A lysine in a loop just beyond a helix marks this site on RuvC, the bacterial nuclease that resolves Holliday junctions. Four side chains of the starting nanobody gather around it.

Target sequence: MVILGIDPGTRFAGFGILQKEKQKVFLLDYGCLSMSPAKSLPERVEIFYNFFSEKIIKYGVTELALETPFLGKSAGNFLKLGYMRGILYLLASKNKLTLHEFAPREIKLTVTGFGGASKEQVASVVLRLLPGLLSIQKDDVTDALAISLCGLWQSKFSRLTLDSK

Starting nanobody: QVQLAESGGGLVQAGGSLRLSCAASGRTFSIIGMGWFRQAPGKERDFVAGINWDIDVGYYADSVKGRFTITRDNYKNTLYLQMDSLKPEDTAVYYCKGRVEDLGTGRAPYVWGQGTLVTVSS

In silico complex, binder last:
Amino acid sequence: MVILGIDPGTRFAGFGILQKEKQKVFLLDYGCLSMSPAKSLPERVEIFYNFFSEKIIKYGVTELALETPFLGKSAGNFLKLGYMRGILYLLASKNKLTLHEFAPREIKLTVTGFGGASKEQVASVVLRLLPGLLSIQKDDVTDALAISLCGLWQSKFSRLTLDSK
Amino acid sequence: QVQLAESGGGLVQAGGSLRLSCAASGRTFSIIGMGWFRQAPGKERDFVAGINWDIDVGYYADSVKGRFTITRDNYKNTLYLQMDSLKPEDTAVYYCKGRVEDLGTGRAPYVWGQGTLVTVSS
């Protein structure tokens, strides 16, 4: 099983790609896609689509993991995140990926054992679990890896879908 | 079940060219994406190039950029790899890999071909 976890954005997108074989987890790739503010939103959407299309093909991705959306600091930021999430839904459909969505509390609980964990606590656990990581400098990367780990290990938590049951 | 079959491997001198083919065959299916991988003796299998089937956009490993070109023929369900300016370090077994949907079952497993040997002599 190969899972791609993404923390999307219109300027930056964190990602992590993990493979599970029996009891072992392998870190295949991770990073942050940076998209120039000098490019238009349609151009950034195209860069985003092509970047993750390549990752899916290169690593043989079968699973996509995302954090559930919620209205944060501003409606404008929430709307922009919606654009990028729509592209990820298209990628999941076009590539026949199984989609997993998790609430922030679910991700924290799965990774650390504590639903109220701080970002630093989550990052610390991610670093211990994935020793191939360099020292973590970007929240987007550790957030995406936490989402990926949650997707690999999720058997106890409800998953959200676009369609109601 | 869908099968992938590679062809076009062989012996070529450095600086030469080869064209690999990978044909998908089977009952009613749809190709989602395909790519080429290679495995040199004693090495792990490495990504070479991939293609998004519906928008015909190719992706390349840095080691082959500018020398290799991936293409597909949607009517023949065939993937191609044009390999130019070949080097001895390109010597490997080249494998085709695809994500292919079986339209009868809706399953879309990853499928590997059998491989084709490319040898580049100095």

The structures and binding effects described here are computed and, however plausible, remain unmeasured predictions. Residues are numbered sequentially along each chain, without an antibody numbering scheme.

That lysine is the target's Lys96, met by the binder's Ile32, Arg99, Glu101 and Ala108. The binder's Asp54 forms a salt bridge with the target's Lys94, its Tyr59 lies along the target helix carrying Ile57, and its Tyr110 covers the loop that follows. Each mutant is compared with the working design, the best so far.

## Mutant 1: position 101

Changing glutamate 101 to threonine in the binder is expected to leave affinity for the target essentially intact. The CDR3 glutamate packs against the target's Lys96 and forms a salt bridge with it, whereas the short, neutral threonine only grazes it. The ion pair seems to contribute little, perhaps because water competes for both charges. Glu101 stays.

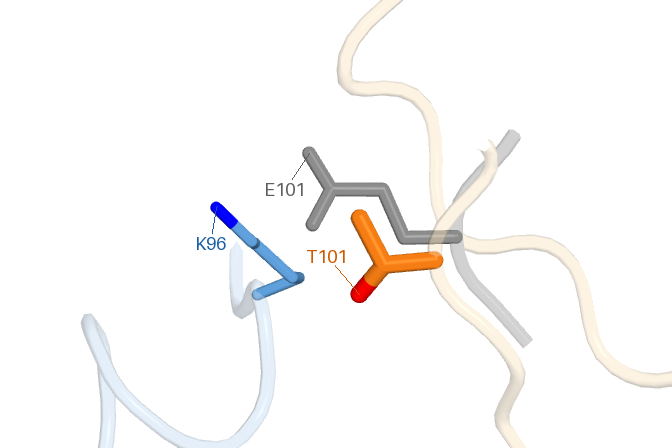
Glutamate 101 to threonine beside Lys96, with the old side chain gray, the new one orange and the target blue. Each close-up shows one of several predicted models, with close polar atoms joined by dashes; the text counts only contacts that most of the models share.

## Mutant 2: positions 59 and 108

With tyrosine 59 to lysine and alanine 108 to aspartate, the binder may well bind far less avidly, by prediction. The CDR2 tyrosine lies across the target's Asn50, Ser53, Glu54 and Ile57, and the CDR3 alanine touches Lys96. The mutant has no reliable modelled pose, although each new charge could in principle find an opposite one nearby. Either mutation could be responsible, and neither is kept.

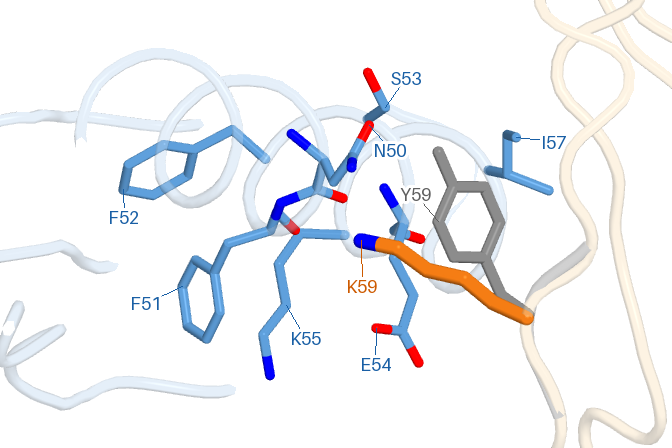
Tyrosine 59 to lysine, overlaid on the earlier pose near the target's Asn50, Ser53, Glu54 and Ile57.

## Mutant 3: position 59

Upon mutation of tyrosine 59 to phenylalanine, the complex is predicted to form more readily. Without its hydroxyl, the ring still packs on the target's Glu54 and Ile57 but leaves Asn50 and Ser53, while the binder's Asn52 gains a hydrogen bond to Ser53. The ring thus appears to matter more than the hydroxyl, though the contacts do not fully explain the gain. This becomes the working design.

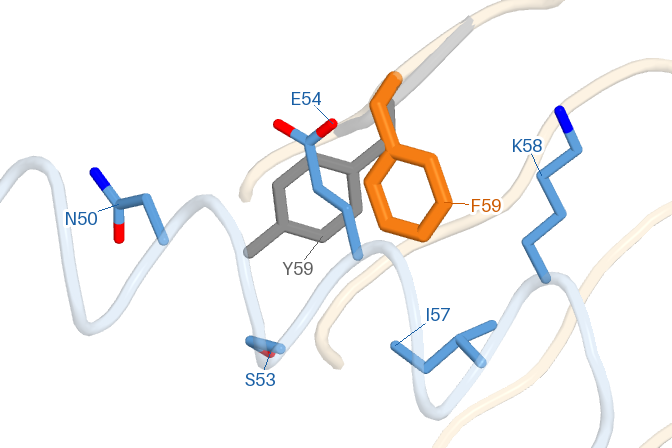
Tyrosine 59 to phenylalanine, with the target's Asn50, Ser53, Glu54 and Ile57.

## Mutant 4: positions 59 and 110

Changing phenylalanine 59 to tyrosine and tyrosine 110 to tryptophan is expected to raise affinity. Tyr59 recovers its original contacts. In CDR3, Tyr110 covers the target's Gly60, Val61 and Thr62 and hydrogen bonds to the Val61 backbone. Trp110 instead packs on Ile56, Ile57 and Gly60 and bonds to the backbone of both Gly60 and Val61. The binder's framework also gains contacts, Phe37 with Lys58 and Phe47 with Glu54.

This mutant differs from the start only at position 110, so its advantage over the start belongs to tryptophan, whose larger ring probably suits the two isoleucines. Both mutations carry forward.

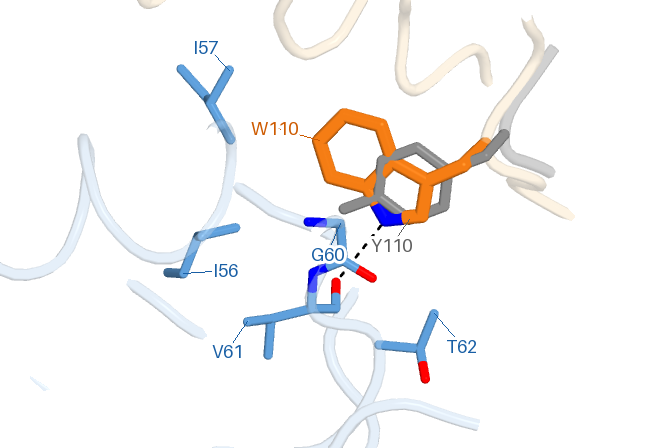
Tyrosine 110 to tryptophan, with the target's Ile56, Ile57, Gly60, Val61 and Thr62.

## Mutant 5: position 57

With valine 57 to lysine, the binder is predicted to bind much as before. This CDR2 valine has no steady contact with the target, and lysine merely brushes the target's Asn50. The added charge probably remains in water at the rim of the interface. Valine is retained.

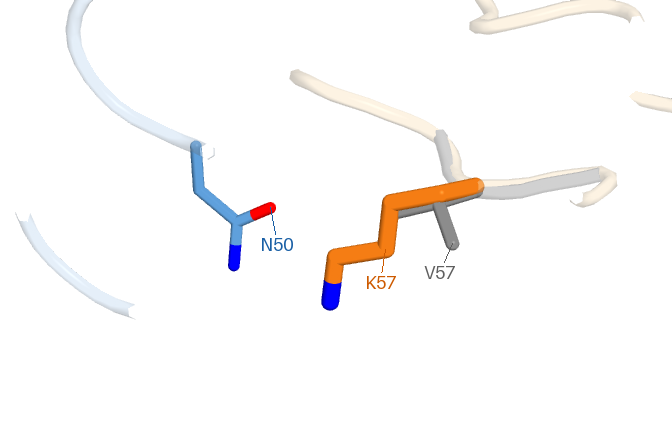
Valine 57 to lysine beside the target's Asn50.

## Mutant 6: position 52

Upon mutation of asparagine 52 to threonine, the complex is predicted to form about as readily. In the working design, this CDR2 asparagine hydrogen bonds to the target's Tyr49. Threonine gives up the bond and only skims Ile57, so the bond appears dispensable when another small polar residue fills the place. Asn52 stays.

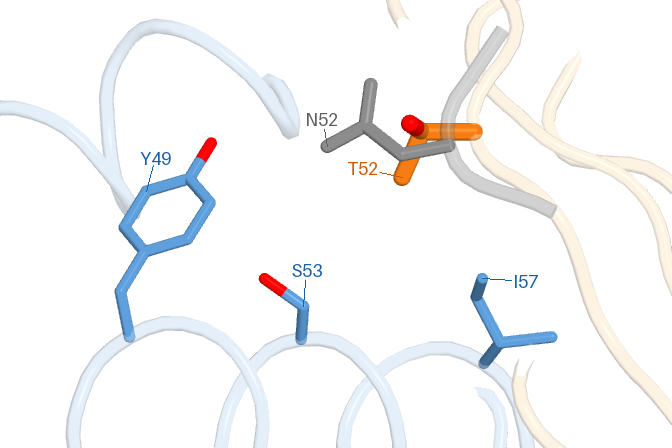
Asparagine 52 to threonine, with the target's Tyr49, Ser53 and Ile57.

## Mutant 7: positions 52 and 97

Changing asparagine 52 to leucine and lysine 97 to serine is expected to lower affinity sharply. Beforehand, Asn52 bonds to the target's Tyr49, and Lys97, at the base of CDR3, lightly touches the target's Ile57, Tyr59 and Gly60. Afterwards, no dependable pose emerges. Losing the Tyr49 bond is an unlikely sole cause, given the threonine result. Leucine may fit poorly, or serine may be too short to replace lysine. Both are discarded.

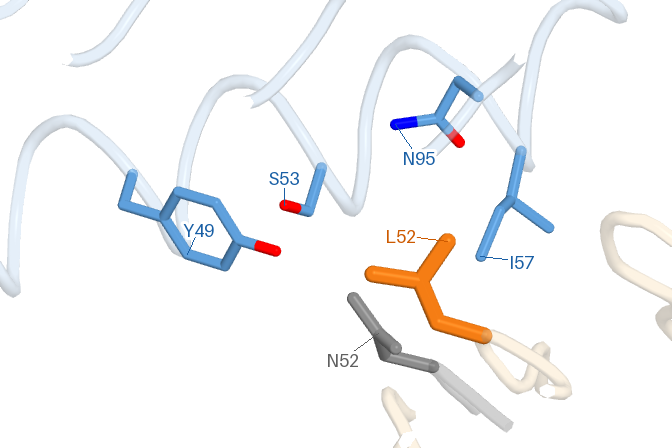
Asparagine 52 to leucine, with the target's Tyr49, Ser53, Ile57 and Asn95.

## Mutant 8: position 33

With glycine 33 to alanine, the binder may well bind more avidly, according to the prediction. The CDR1 glycine makes no steady contact, but the new methyl group packs on the target's Ile57, plausibly filling a small nonpolar gap. The binder's Lys97 gains a hydrogen bond to the Ile57 backbone, while its Arg99 loses a bond to the Val61 backbone and its packing on Lys96. Ala33 joins the working design.

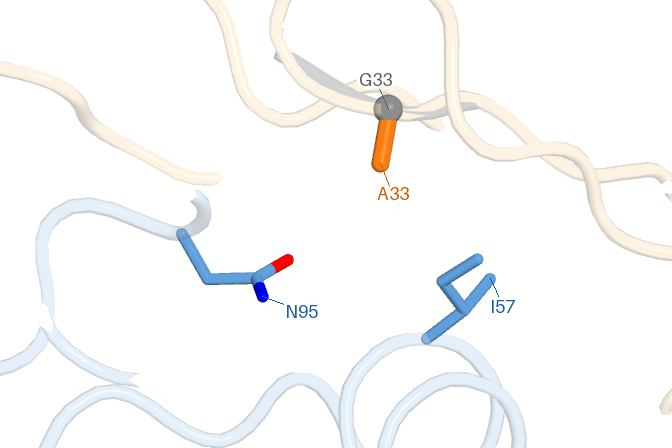
Glycine 33 to alanine, with the target's Ile57 and Asn95.

## Mutant 9: positions 50 and 97

Upon mutation of glycine 50 to phenylalanine and lysine 97 to threonine, the complex is predicted to form far less readily. Gly50, in CDR2, just touches the target's Ile57, and Lys97 bonds to that residue's backbone. The mutant cannot be placed with confidence. A ring may crowd the space that glycine leaves, and threonine probably lacks the reach of lysine, but the two effects cannot be separated. Neither mutation is kept.

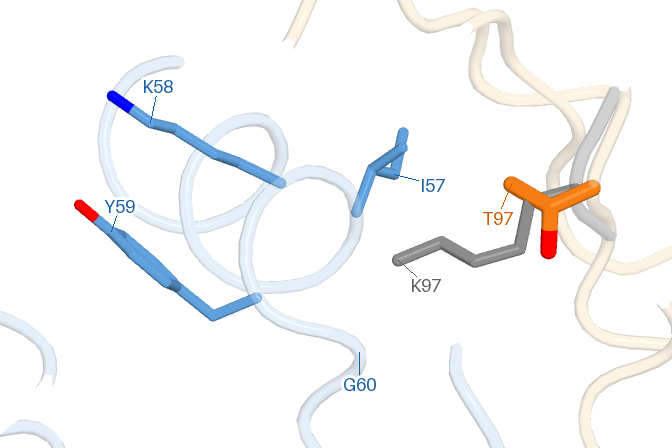
Lysine 97 to threonine, overlaid on the earlier pose near the target's Ile57, Lys58, Tyr59 and Gly60.

## Mutant 10: position 35

Changing glycine 35 to arginine is expected to lower affinity severely. This glycine, at the end of CDR1, lies in glancing contact with the target's Ile57, and with arginine the model finds no trustworthy pose. A long, charged side chain probably has no room so near the nonpolar centre of the interface. Gly35 stays.

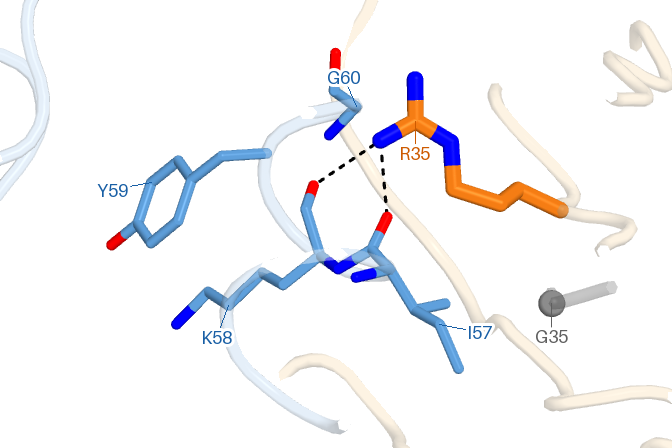
Glycine 35 to arginine, with the target's Ile57, Lys58, Tyr59 and Gly60.

## Mutant 11: position 104

With glycine 104 to arginine, the binder is predicted to bind about as avidly as before. Neither residue makes steady contact with the target from this part of CDR3. The substitution that is so costly at position 35 presumably finds open solvent here. It is not adopted.

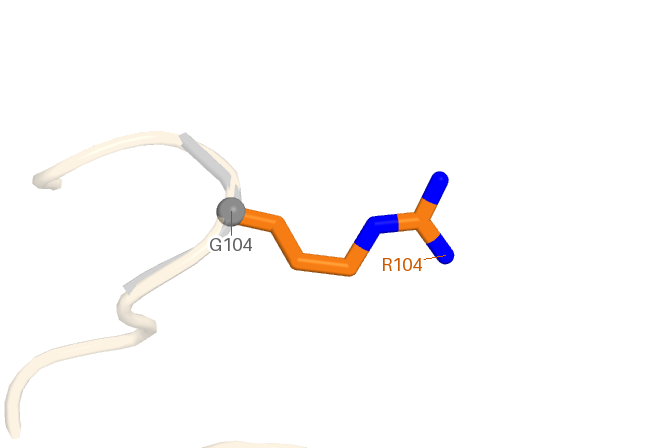
Glycine 104 to arginine, with no target residue close enough to be drawn.

## Mutant 12: positions 32 and 59

Upon mutation of isoleucine 32 to asparagine and tyrosine 59 to alanine, the complex is predicted to form much less readily. In CDR1, Ile32 packs on the target's Asn95 and Lys96; asparagine keeps the Lys96 contact and bonds to the Lys94 backbone. Ala59 retains only Glu54 from the tyrosine's stretch of helix. The binder's Asn52 gains bonds to Ser53 and Asn95, yet these apparently cannot offset the packing lost at one or both positions. The working design is unchanged.

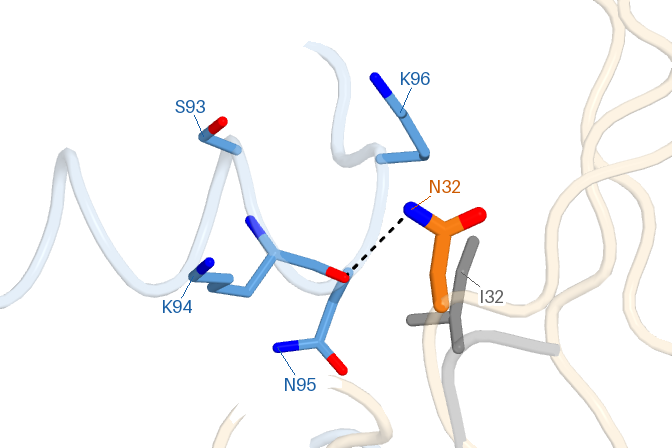
Isoleucine 32 to asparagine, with the target's Ser93, Lys94, Asn95 and Lys96.

## Mutant 13: positions 33 and 52

Changing alanine 33 to phenylalanine and asparagine 52 to aspartate is expected to lower affinity greatly. Ala33 packs on the target's Ile57, and Asn52 now lightly touches Ser53, Ile57 and Asn95. The mutant yields no convincing pose. Phenylalanine may overfill a gap suited to a methyl group, or aspartate may bring an unpaired charge into the interface. Both are set aside.

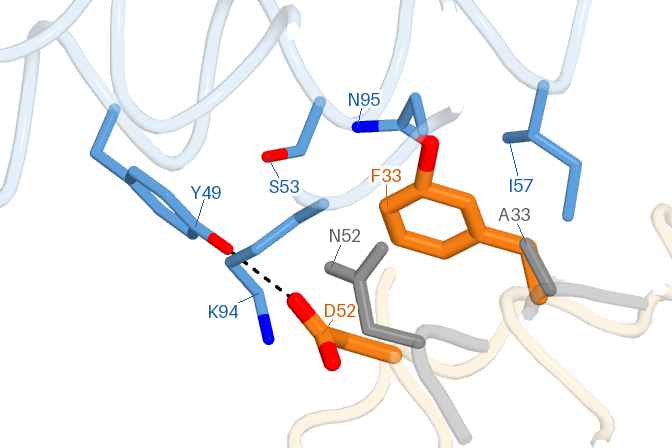
Alanine 33 to phenylalanine and asparagine 52 to aspartate, with the target's Tyr49, Ser53, Ile57, Lys94 and Asn95.

## Mutant 14: position 59

With tyrosine 59 to threonine, the binder is predicted to bind far less avidly. Threonine touches only the target's Glu54, abandoning Asn50, Ser53 and Ile57, and the binder's Ala108 loses Lys96. In exchange, its Asn52 bonds to Asn95 and the Lys94 backbone, and its Ile55 packs on Lys94. This single mutation points to the aromatic ring as the essential feature, consistent with the phenylalanine, lysine and alanine mutants. Tyr59 stays.

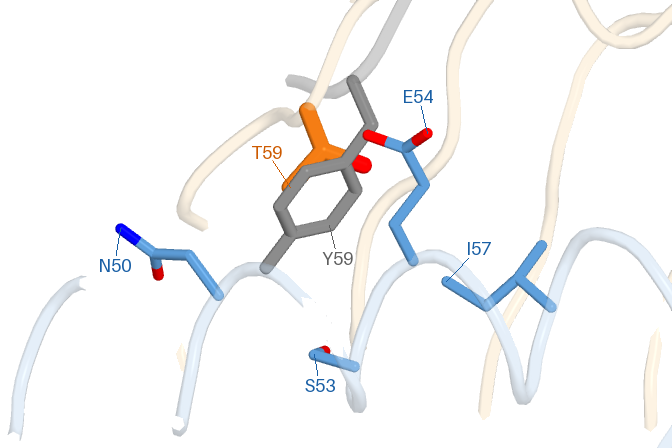
Tyrosine 59 to threonine, with the target's Asn50, Ser53, Glu54 and Ile57.

## Mutant 15: position 28

Upon mutation of threonine 28 to aspartate, the complex is predicted to form about as readily. Neither side chain has steady contact with the target from this CDR1 position, so the new charge probably meets only water. Thr28 is retained.

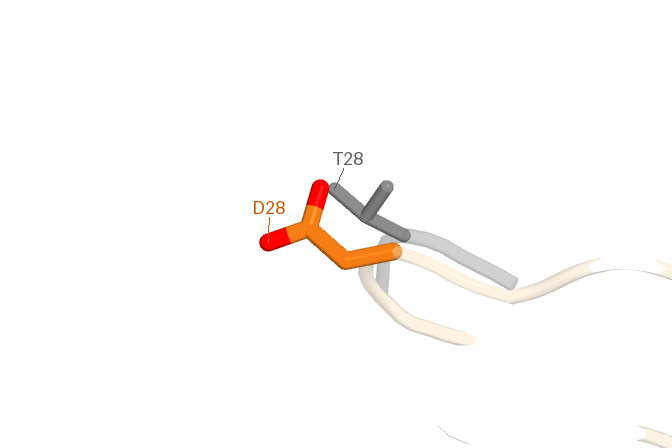
Threonine 28 to aspartate, with no target residue near enough to be drawn.

## What the site asks of a binder

The best design is mutant 8, which differs from the start by glycine 33 to alanine and tyrosine 110 to tryptophan. Its interface is modelled with confidence, and its predicted binding is far better than the starting nanobody's.

Final sequence: QVQLAESGGGLVQAGGSLRLSCAASGRTFSIIAMGWFRQAPGKERDFVAGINWDIDVGYYADSVKGRFTITRDNYKNTLYLQMDSLKPEDTAVYYCKGRVEDLGTGRAPWVWGQGTLVTVSS

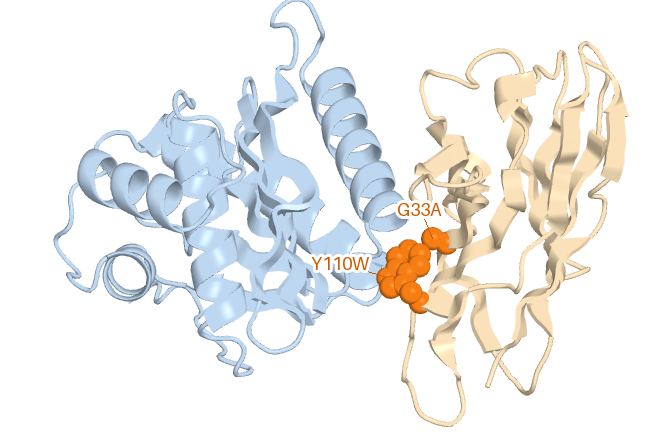
The whole final complex, with the target pale blue, the binder pale orange and side chains that differ from the start as orange spheres.

The predictions favor a binder that closely surrounds the target's Ile57. This calls for an aromatic ring at binder position 59, tyrosine or phenylalanine, a methyl group at 33, and tryptophan at 110 to reach Ile56 and the backbone of the following loop. The binder's Phe37 and Phe47 support this core by packing on the target's Lys58. The binder's Lys97 bonds to the Ile57 backbone and seems worth keeping, although it is never mutated alone.

Around the target's Lys94, Asn95 and Lys96, the favored design keeps Ile32, Asp54, Arg99 and Ala108, while the Glu101 salt bridge appears optional. Binder position 52 accepts asparagine or threonine, and positions 28, 57 and 104 tolerate the charges tried without benefit. The predictions disfavor losing the ring at 59 and placing arginine at 35. Less certainly, since the evidence comes from double mutants, they also warn against large rings at 33 and 50, where space beside the target's Ile57 appears tight.